Q: A histidine sits on a helix at this binding site, just past a proline and a threonine. Whose is it, and what faces it?

A: It belongs to the target, LYR motif-containing protein 2 from Petrosaviidae, possibly one domain of it, and it faces an antibody Fv. All structures and binding effects here are model predictions, not experimental findings.

Q: Here are the sequences, numbered sequentially along each chain. The target: MVRYLDLQGFIVRARVLKLYRQALRTARRAPTHARDELRQTMRQEIEKNRYCDDKQKIRFLISEGLQRLKGLDEMLDMTGHS

The starting Fv: VH: QVQLVQSGAEVKKPGSSVKVSCKASGGSISVSGISWVRQAPGQGLEWMGWINPKRGKLNYAQKFQGRVIITADESSNTAYMELNSLKSEDTAVYYCAKLLLGDAYSGGKRYSEFLVIWGQGTMVTVSS VL: DIVLTQTPLSLPVSLGDQASISCRSSQSVLSIFGITLFHWYLQKPGQSPKLLIYKVSNRASGVPDRFSGSGSGTDFTLKISRVEAEDLGVYFCSQYPGFTPWTFGAGTKLELK

Predicted complex (target, then binder):
């Protein structure tokens, strides 16, 4: 009974959760309405891909999400939000 | 409202350096990042880099890496852009700008708003 | 780097005309969790650029409703429903780079025929 226990699948899911927590922490720096907009979008992205089981697609989405998180961090630094 | 006032026009020889100042009033220079953008005569806008001294962040456009130095002095509420090894193609108006993200309320709705505050520009002419 | 290509570069008009300016990016403009950092600026002669439209379609404070912005991905448009004399100048599109530099279009000069 090991068809649902995949080490790579577990590692990928842990990375998604870590990315999501980092994104939420970063979004707290934004002004209230922008923060709500950011959080809503982050939640929608997680839900849109909730049942994705293509590990390569998930790795691509994680890489893209990390790039966007870096962009959000720079935008917040530039606009003076700590 | 925050206002940005830049130093006066300069005429420089090739190979020299220029340092343009950008003084904030009505708010702290450190509240948000300061970007530097230039515009050659009759040309478009070209981003050079930005600094946020409070966050310890500094980023240069690759084209200017190694020639540009962007600094800020919080005690004088002033940011600076220094461009070294000047060439004739560096002749331009140099602007500082601050970008702001805030909450806005209009028509019974809240939304996010970007604001941009520009300095008046500093003409730098590089000629022999 | 993302290259922004504006068309036309010169747009001669009569007062009261409708004007349309296109900006095409070499890559999809980065959307940072639903925030698309694509903006339009107006620069009048001898003045600093002034923010006109932010986040694709939002008018900056004090900008009349005859200005509208639209687009997504690689194609963006600024429209002026009825050109007035105060609208003359050079219009620039711009995108915030995240990982890439801030870039600007070359400008579109809106001028009288």

The opening round tries light-chain p.Ile32Tyr. How does it fare?

A: It ranks worse. In CDR-L1, the isoleucine rests against target Gly71 and Leu72, whereas the tyrosine cannot be placed with confidence. The ring may be too bulky so close to the helix.

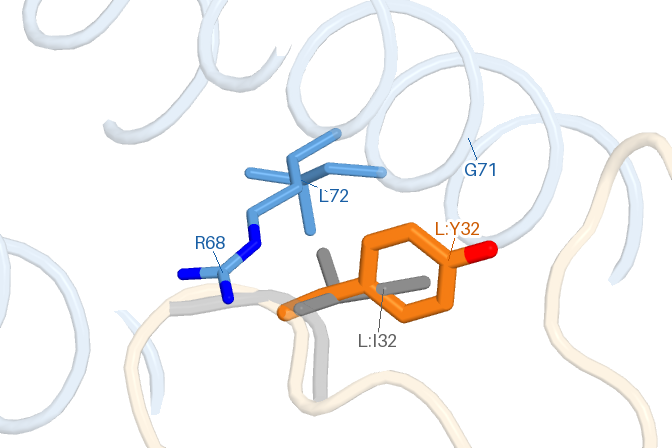
Light-chain p.Ile32Tyr beside target Arg68, Gly71 and Leu72, with the old side chain gray, the new one orange and target residues blue. Only one of the repeated predictions is pictured each time, with dashes for its possible hydrogen bonds; the description keeps to bonds found in a majority of the models.

Q: What about heavy-chain p.Asp103Asn, in CDR-H3?

A: The modelled interface improves, making this the incumbent, the design to build on. Aspartate hydrogen-bonds to the backbone of target Thr32 and His33. Asparagine keeps the His33 bond, while heavy-chain Ala104 gains one there and Arg110 loses its own. A neutral amide can both donate and accept hydrogen bonds, which may help the loop settle.

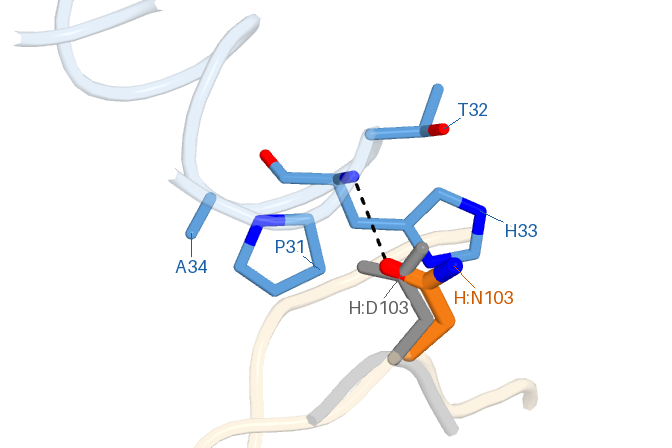
Heavy-chain p.Asp103Asn with target Pro31, Thr32, His33 and Ala34.

Q: And light-chain p.Tyr96Phe, in CDR-L3?

A: Computed binding goes down. Either ring touches target Met78, but several heavy-chain contacts with target His33 disappear. Nothing local explains how removing a hydroxyl does that.

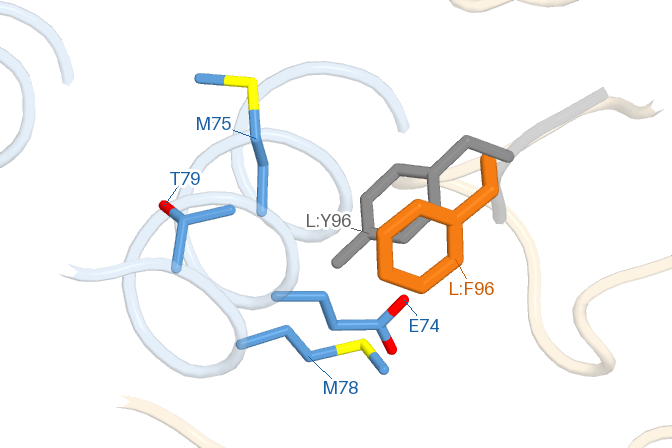
Light-chain p.Tyr96Phe with target Glu74, Met75, Met78 and Thr79.

Q: Next is heavy-chain p.Gly33Arg + light-chain p.Ile32Tyr.

A: This ranks far worse. Neither new residue has a reliable position. The CDR-H1 glycine makes a backbone hydrogen bond with target Met78, an approach that may leave no room for arginine, although the tyrosine is already unfavorable alone.

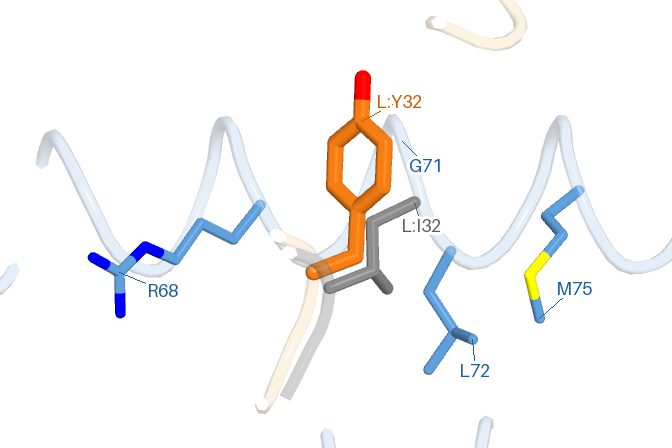
Light-chain p.Ile32Tyr with target Arg68, Gly71, Leu72 and Met75.

Q: What comes of light-chain p.Leu30Lys + p.Thr100Ser?

A: The pair is predicted to be advantageous and is carried forward. In CDR-L3, threonine has no lasting contact, but the smaller serine hydrogen-bonds to target Glu74 through backbone and side chain. In CDR-L1, leucine grazes target Arg68 and lysine finds no stable partner here. The serine offers the clearer explanation, but neither substitution is tried alone.

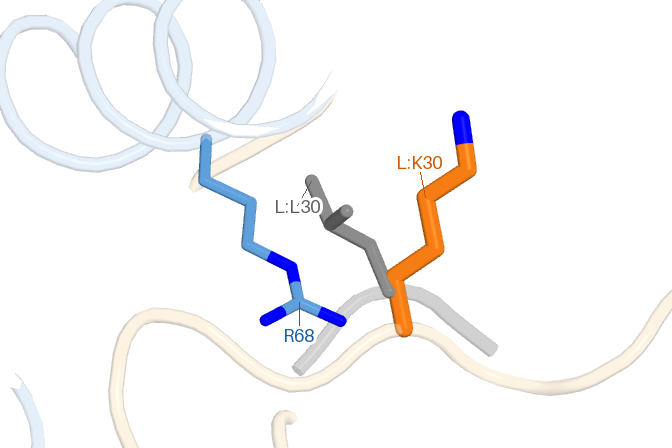
Light-chain p.Leu30Lys with target Arg68.

Q: How does heavy-chain p.Arg110Tyr do?

A: It is predicted to bind more weakly. Both side chains lie against target His33, but with tyrosine, heavy-chain Ala104 and Tyr111 lose their backbone bonds to that histidine. A rigid ring may fit this part of CDR-H3 less well than flexible arginine.

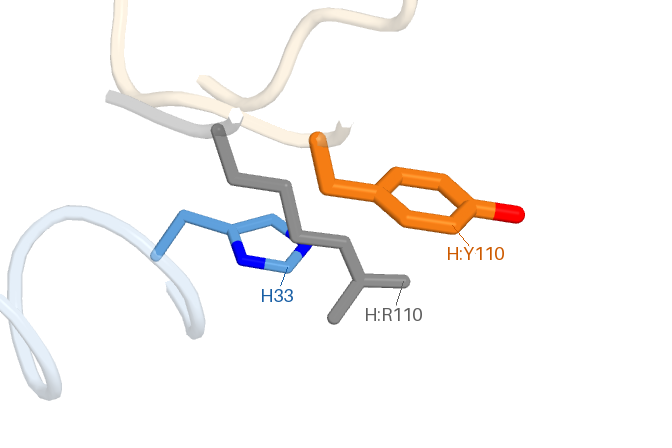
Heavy-chain p.Arg110Tyr with target His33.

Q: And heavy-chain p.Gly102His + light-chain p.Pro97Ser?

A: They are predicted to be tolerated, with no gain, so the incumbent stays. The CDR-H3 glycine skims target Pro31 and Ser82, and the CDR-L3 proline leans on target Met75 and Met78. Neither replacement holds a contact, though a new bond from heavy-chain Asn103 to target Thr32 may compensate.

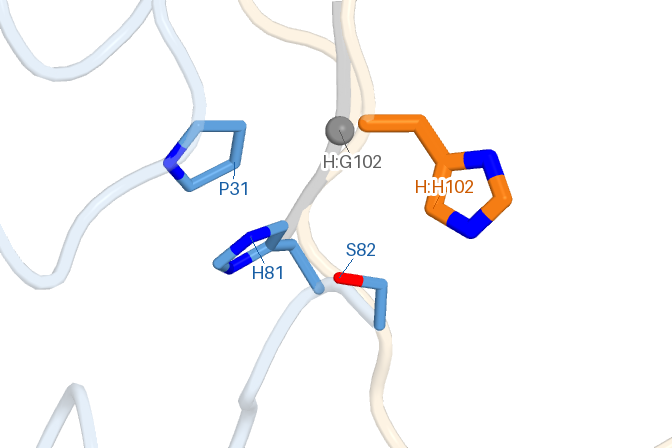
Heavy-chain p.Gly102His with target Pro31, His81 and Ser82.

Q: What does light-chain p.Gly98Pro do?

A: The modelled interface deteriorates sharply. The CDR-L3 glycine brushes target Gly71, Glu74 and Met75. Proline presses on Gly71, and light-chain Tyr96 loses a hydrogen bond to target Glu74. Proline restricts the backbone and lacks an amide hydrogen, either of which could upset this loop.

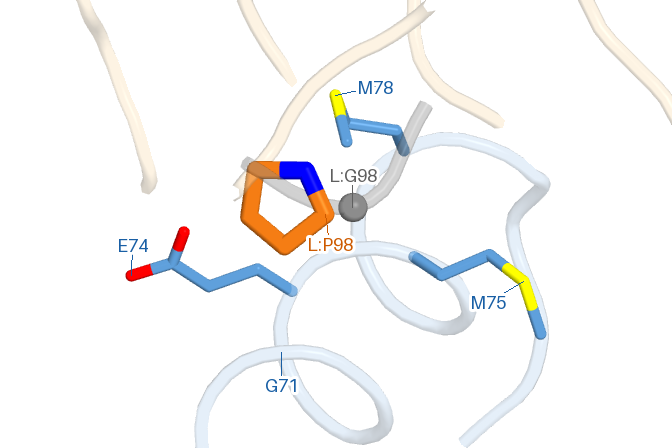
Light-chain p.Gly98Pro with target Gly71, Glu74, Met75 and Met78.

Q: What happens with heavy-chain p.Asn103Asp?

A: The reversal ranks worse. Aspartate still touches target His33 but loses asparagine's hydrogen bond to its backbone, and heavy-chain Ala104 loses its bond too. This agrees with the earlier preference for the amide.

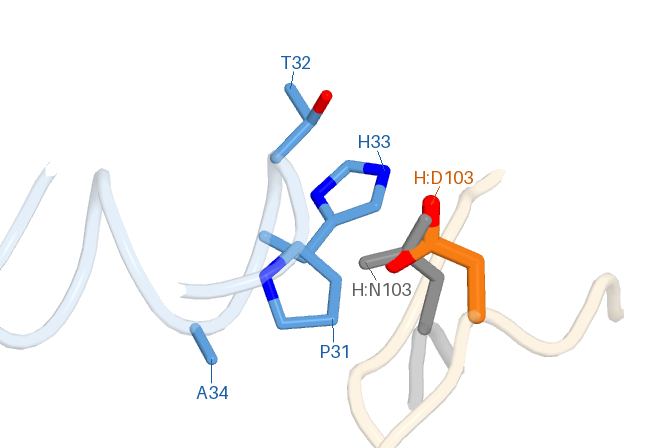
Heavy-chain p.Asn103Asp with target Pro31, Thr32, His33 and Ala34.

Q: How about heavy-chain p.Arg110Asp + p.Ser112Arg?

A: Computed binding falls steeply. The original arginine touches target His33, while the serine sits against target Ala34 and hydrogen-bonds to Glu37. Neither replacement keeps a steady contact, and heavy-chain Leu101 leaves target Pro31 and Ala34. An acid near target Asp36 and Glu37, or a long side chain in serine's place, could displace CDR-H3.

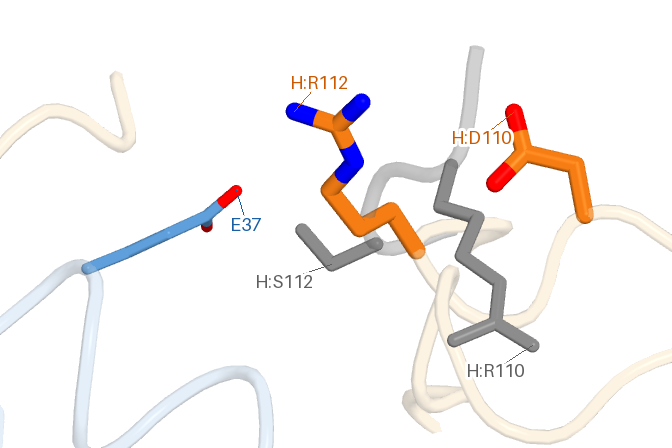
Heavy-chain p.Ser112Arg + p.Arg110Asp with target Glu37, the old binder overlaid on the new pose.

Q: And heavy-chain p.Leu99Trp + p.Ala104Pro, both in CDR-H3?

A: They are predicted to be very damaging. Tryptophan adds target Thr79 to leucine's contact with Met78, and proline touches target His33 without alanine's backbone bond. Heavy-chain Leu100 and Leu101 lose their hold on target Gly80. Bulk, backbone rigidity or both may distort the loop.

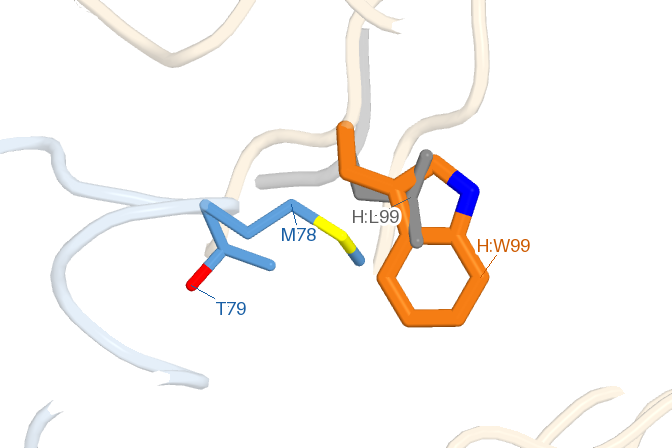
Heavy-chain p.Leu99Trp with target Met78 and Thr79.

Q: What of heavy-chain p.Gly102Arg + p.Tyr111Arg + light-chain p.Phe99Ser?

A: The ranking is about level, and the incumbent stays. Heavy-chain position 102 remains marginal near target Pro31, and position 111 keeps its bond to target His33, which uses the backbone. In CDR-L3, serine gives up phenylalanine's contact with target Gly71 and only grazes Glu74. None of the original side chains looks indispensable, though effects could cancel.

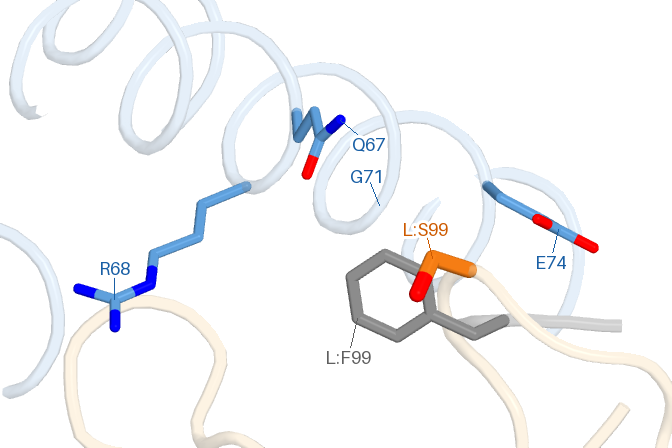
Light-chain p.Phe99Ser with target Gln67, Arg68, Gly71 and Glu74.

Q: How does light-chain p.Ile32Leu + p.Leu37Met + p.Tyr96Phe turn out?

A: It is predicted to bind more tightly and becomes the incumbent. Leucine keeps isoleucine's contacts with target Gly71 and Met75, trading Leu72 for Arg68. Methionine, also in CDR-L1, takes over the contact with target Met75. Phenylalanine retains target Met78 but drops tyrosine's bond to Glu74. Since it ranks worse alone in an earlier background, the CDR-L1 pair may supply the gain through a better nonpolar fit.

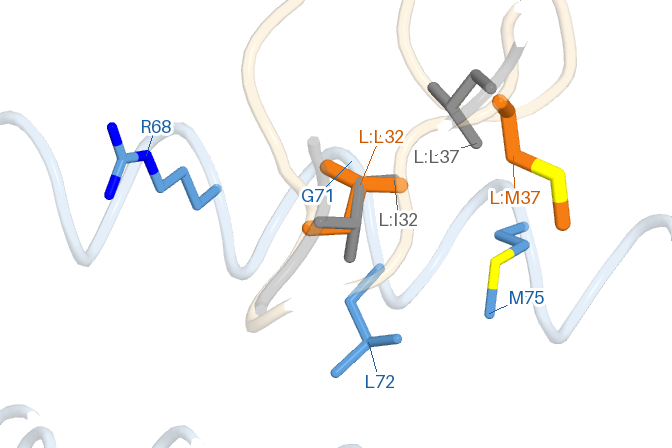
Light-chain p.Ile32Leu + p.Leu37Met with target Arg68, Gly71, Leu72 and Met75.

Q: Next comes heavy-chain p.Asn103Asp + p.Tyr111Arg + light-chain p.Lys30Gln.

A: Computed binding goes down. In the incumbent, the lysine now forms a salt bridge with target Glu64 and a hydrogen bond with Gln67; neutral glutamine keeps neither. Aspartate retains asparagine's bond to target His33 but not Thr32, and arginine loses tyrosine's backbone bond to His33. Any of these losses could contribute.

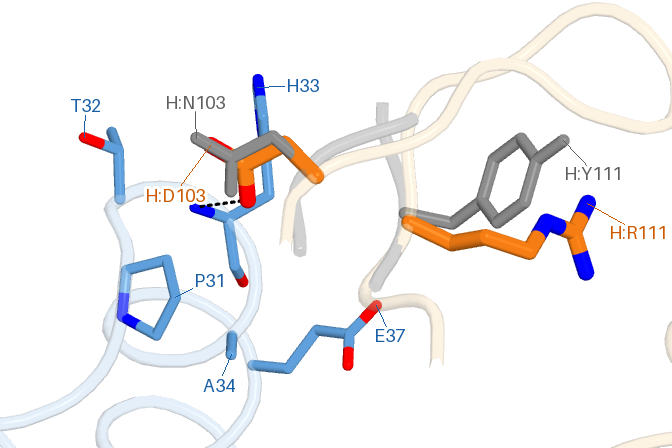
Heavy-chain p.Asn103Asp + p.Tyr111Arg with target Pro31, Thr32, His33, Ala34 and Glu37.

Q: And heavy-chain p.Arg110Gly + p.Tyr111Phe + light-chain p.Phe33Val?

A: The modelled interface deteriorates badly, and the pose shifts. The CDR-L1 phenylalanine nestles among target Thr41, Met42, Arg68, Leu69 and Leu72; the smaller valine instead meets Ala34, Glu37 and Leu72. Glycine forfeits arginine's salt bridge with target Asp36, and heavy-chain Phe111 moves from target His33 toward Leu72 and Met75. Losing the light-chain ring plausibly removes an anchor, but its share cannot be separated.

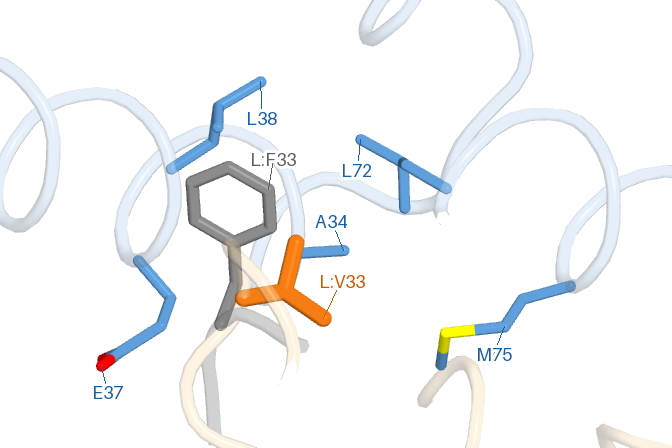
Light-chain p.Phe33Val with target Ala34, Glu37, Leu38, Leu72 and Met75, the old binder overlaid on the new pose.

Q: What does heavy-chain p.Leu99Gly do?

A: It ranks worse. Leucine and glycine both make only glancing contact with target Met78 and Thr79, yet heavy-chain Leu100 and Leu101 let go of target Gly80. The leucine probably helps shape CDR-H3.

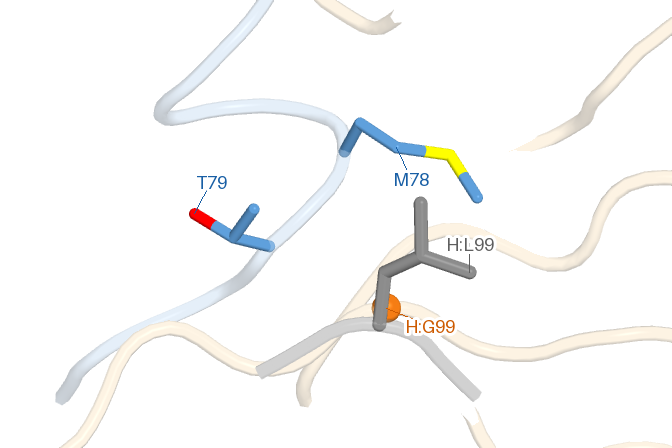
Heavy-chain p.Leu99Gly with target Met78 and Thr79.

Q: And heavy-chain p.Val31Ser?

A: Computed binding is essentially unchanged, so valine stays. Either residue merely skims target Gly80, suggesting that this CDR-H1 position is peripheral.

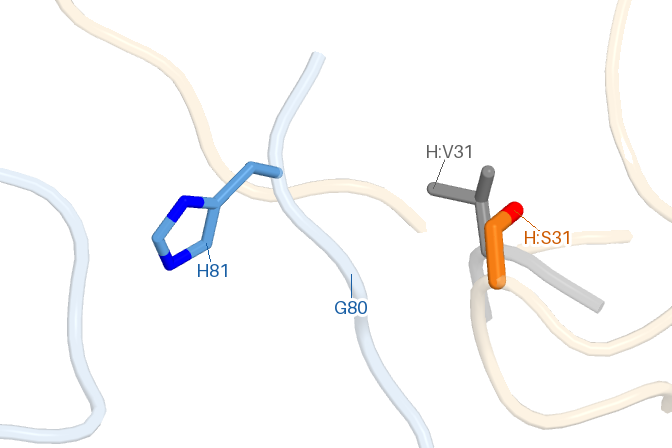
Heavy-chain p.Val31Ser with target Gly80 and His81.

Q: How about heavy-chain p.Leu99Ile + p.Tyr111Leu + light-chain p.Phe96Arg?

A: This is predicted to bind much more weakly. Isoleucine engages target Thr79 and Gly80 more closely than leucine, heavy-chain position 111 keeps its backbone bond to target His33, and arginine still touches target Met78. However, heavy-chain Ala104 loses target His33, and heavy-chain Arg110 loses target Asp36. A charge against methionine may be costly, but the cause is unresolved.

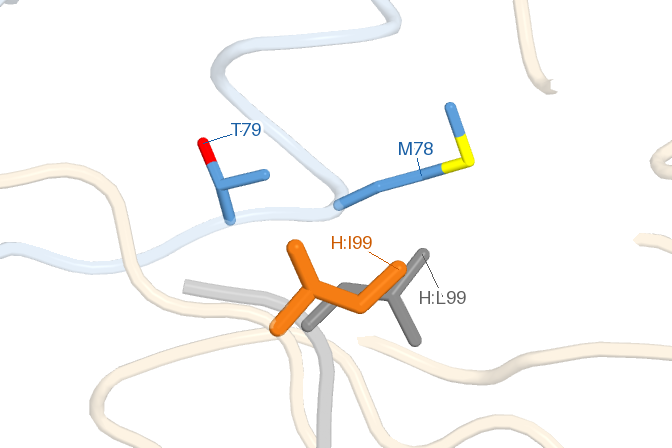
Heavy-chain p.Leu99Ile with target Met78 and Thr79.

Q: Which design is best overall?

A: The one with heavy-chain p.Asp103Asn + light-chain p.Leu30Lys + p.Ile32Leu + p.Leu37Met + p.Tyr96Phe + p.Thr100Ser. It ranks far better than the start, and its predicted interface is moderately confident. Its sequence: VH: QVQLVQSGAEVKKPGSSVKVSCKASGGSISVSGISWVRQAPGQGLEWMGWINPKRGKLNYAQKFQGRVIITADESSNTAYMELNSLKSEDTAVYYCAKLLLGNAYSGGKRYSEFLVIWGQGTMVTVSS VL: DIVLTQTPLSLPVSLGDQASISCRSSQSVKSLFGITMFHWYLQKPGQSPKLLIYKVSNRASGVPDRFSGSGSGTDFTLKISRVEAEDLGVYFCSQFPGFSPWTFGAGTKLELK

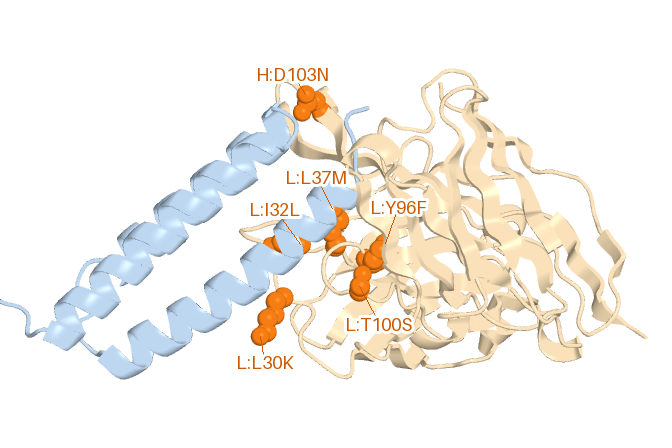
The final complex, with the target pale blue, the binder pale orange and side chains that differ from the start as orange spheres.

Q: What does this target want from a binder?

A: The predictions favor nonpolar side chains along the target surface from Leu69 to Met78: phenylalanine at light-chain 33, and leucine and methionine at light-chain 32 and 37, supported by heavy-chain Trp50 and Leu101. Around target His33, they favor an amide at heavy-chain 103 and a backbone free to hydrogen-bond, with heavy-chain Leu99 apparently shaping the loop.

The target's acids pair with basic or small polar residues: Glu64 with light-chain Lys30, Glu74 with light-chain Ser100, Asp36 with heavy-chain Arg110, Glu37 with heavy-chain Ser112 and light-chain Lys55, and Asp77 with heavy-chain Arg55 and Lys57.

The predictions disfavor tyrosine at light-chain 32 or heavy-chain 110, proline at light-chain 98, aspartate at heavy-chain 103 and glycine at heavy-chain 99. On evidence from combined substitutions only, they also argue against enlarging heavy-chain Gly33 or Ser112, or shrinking light-chain Phe33.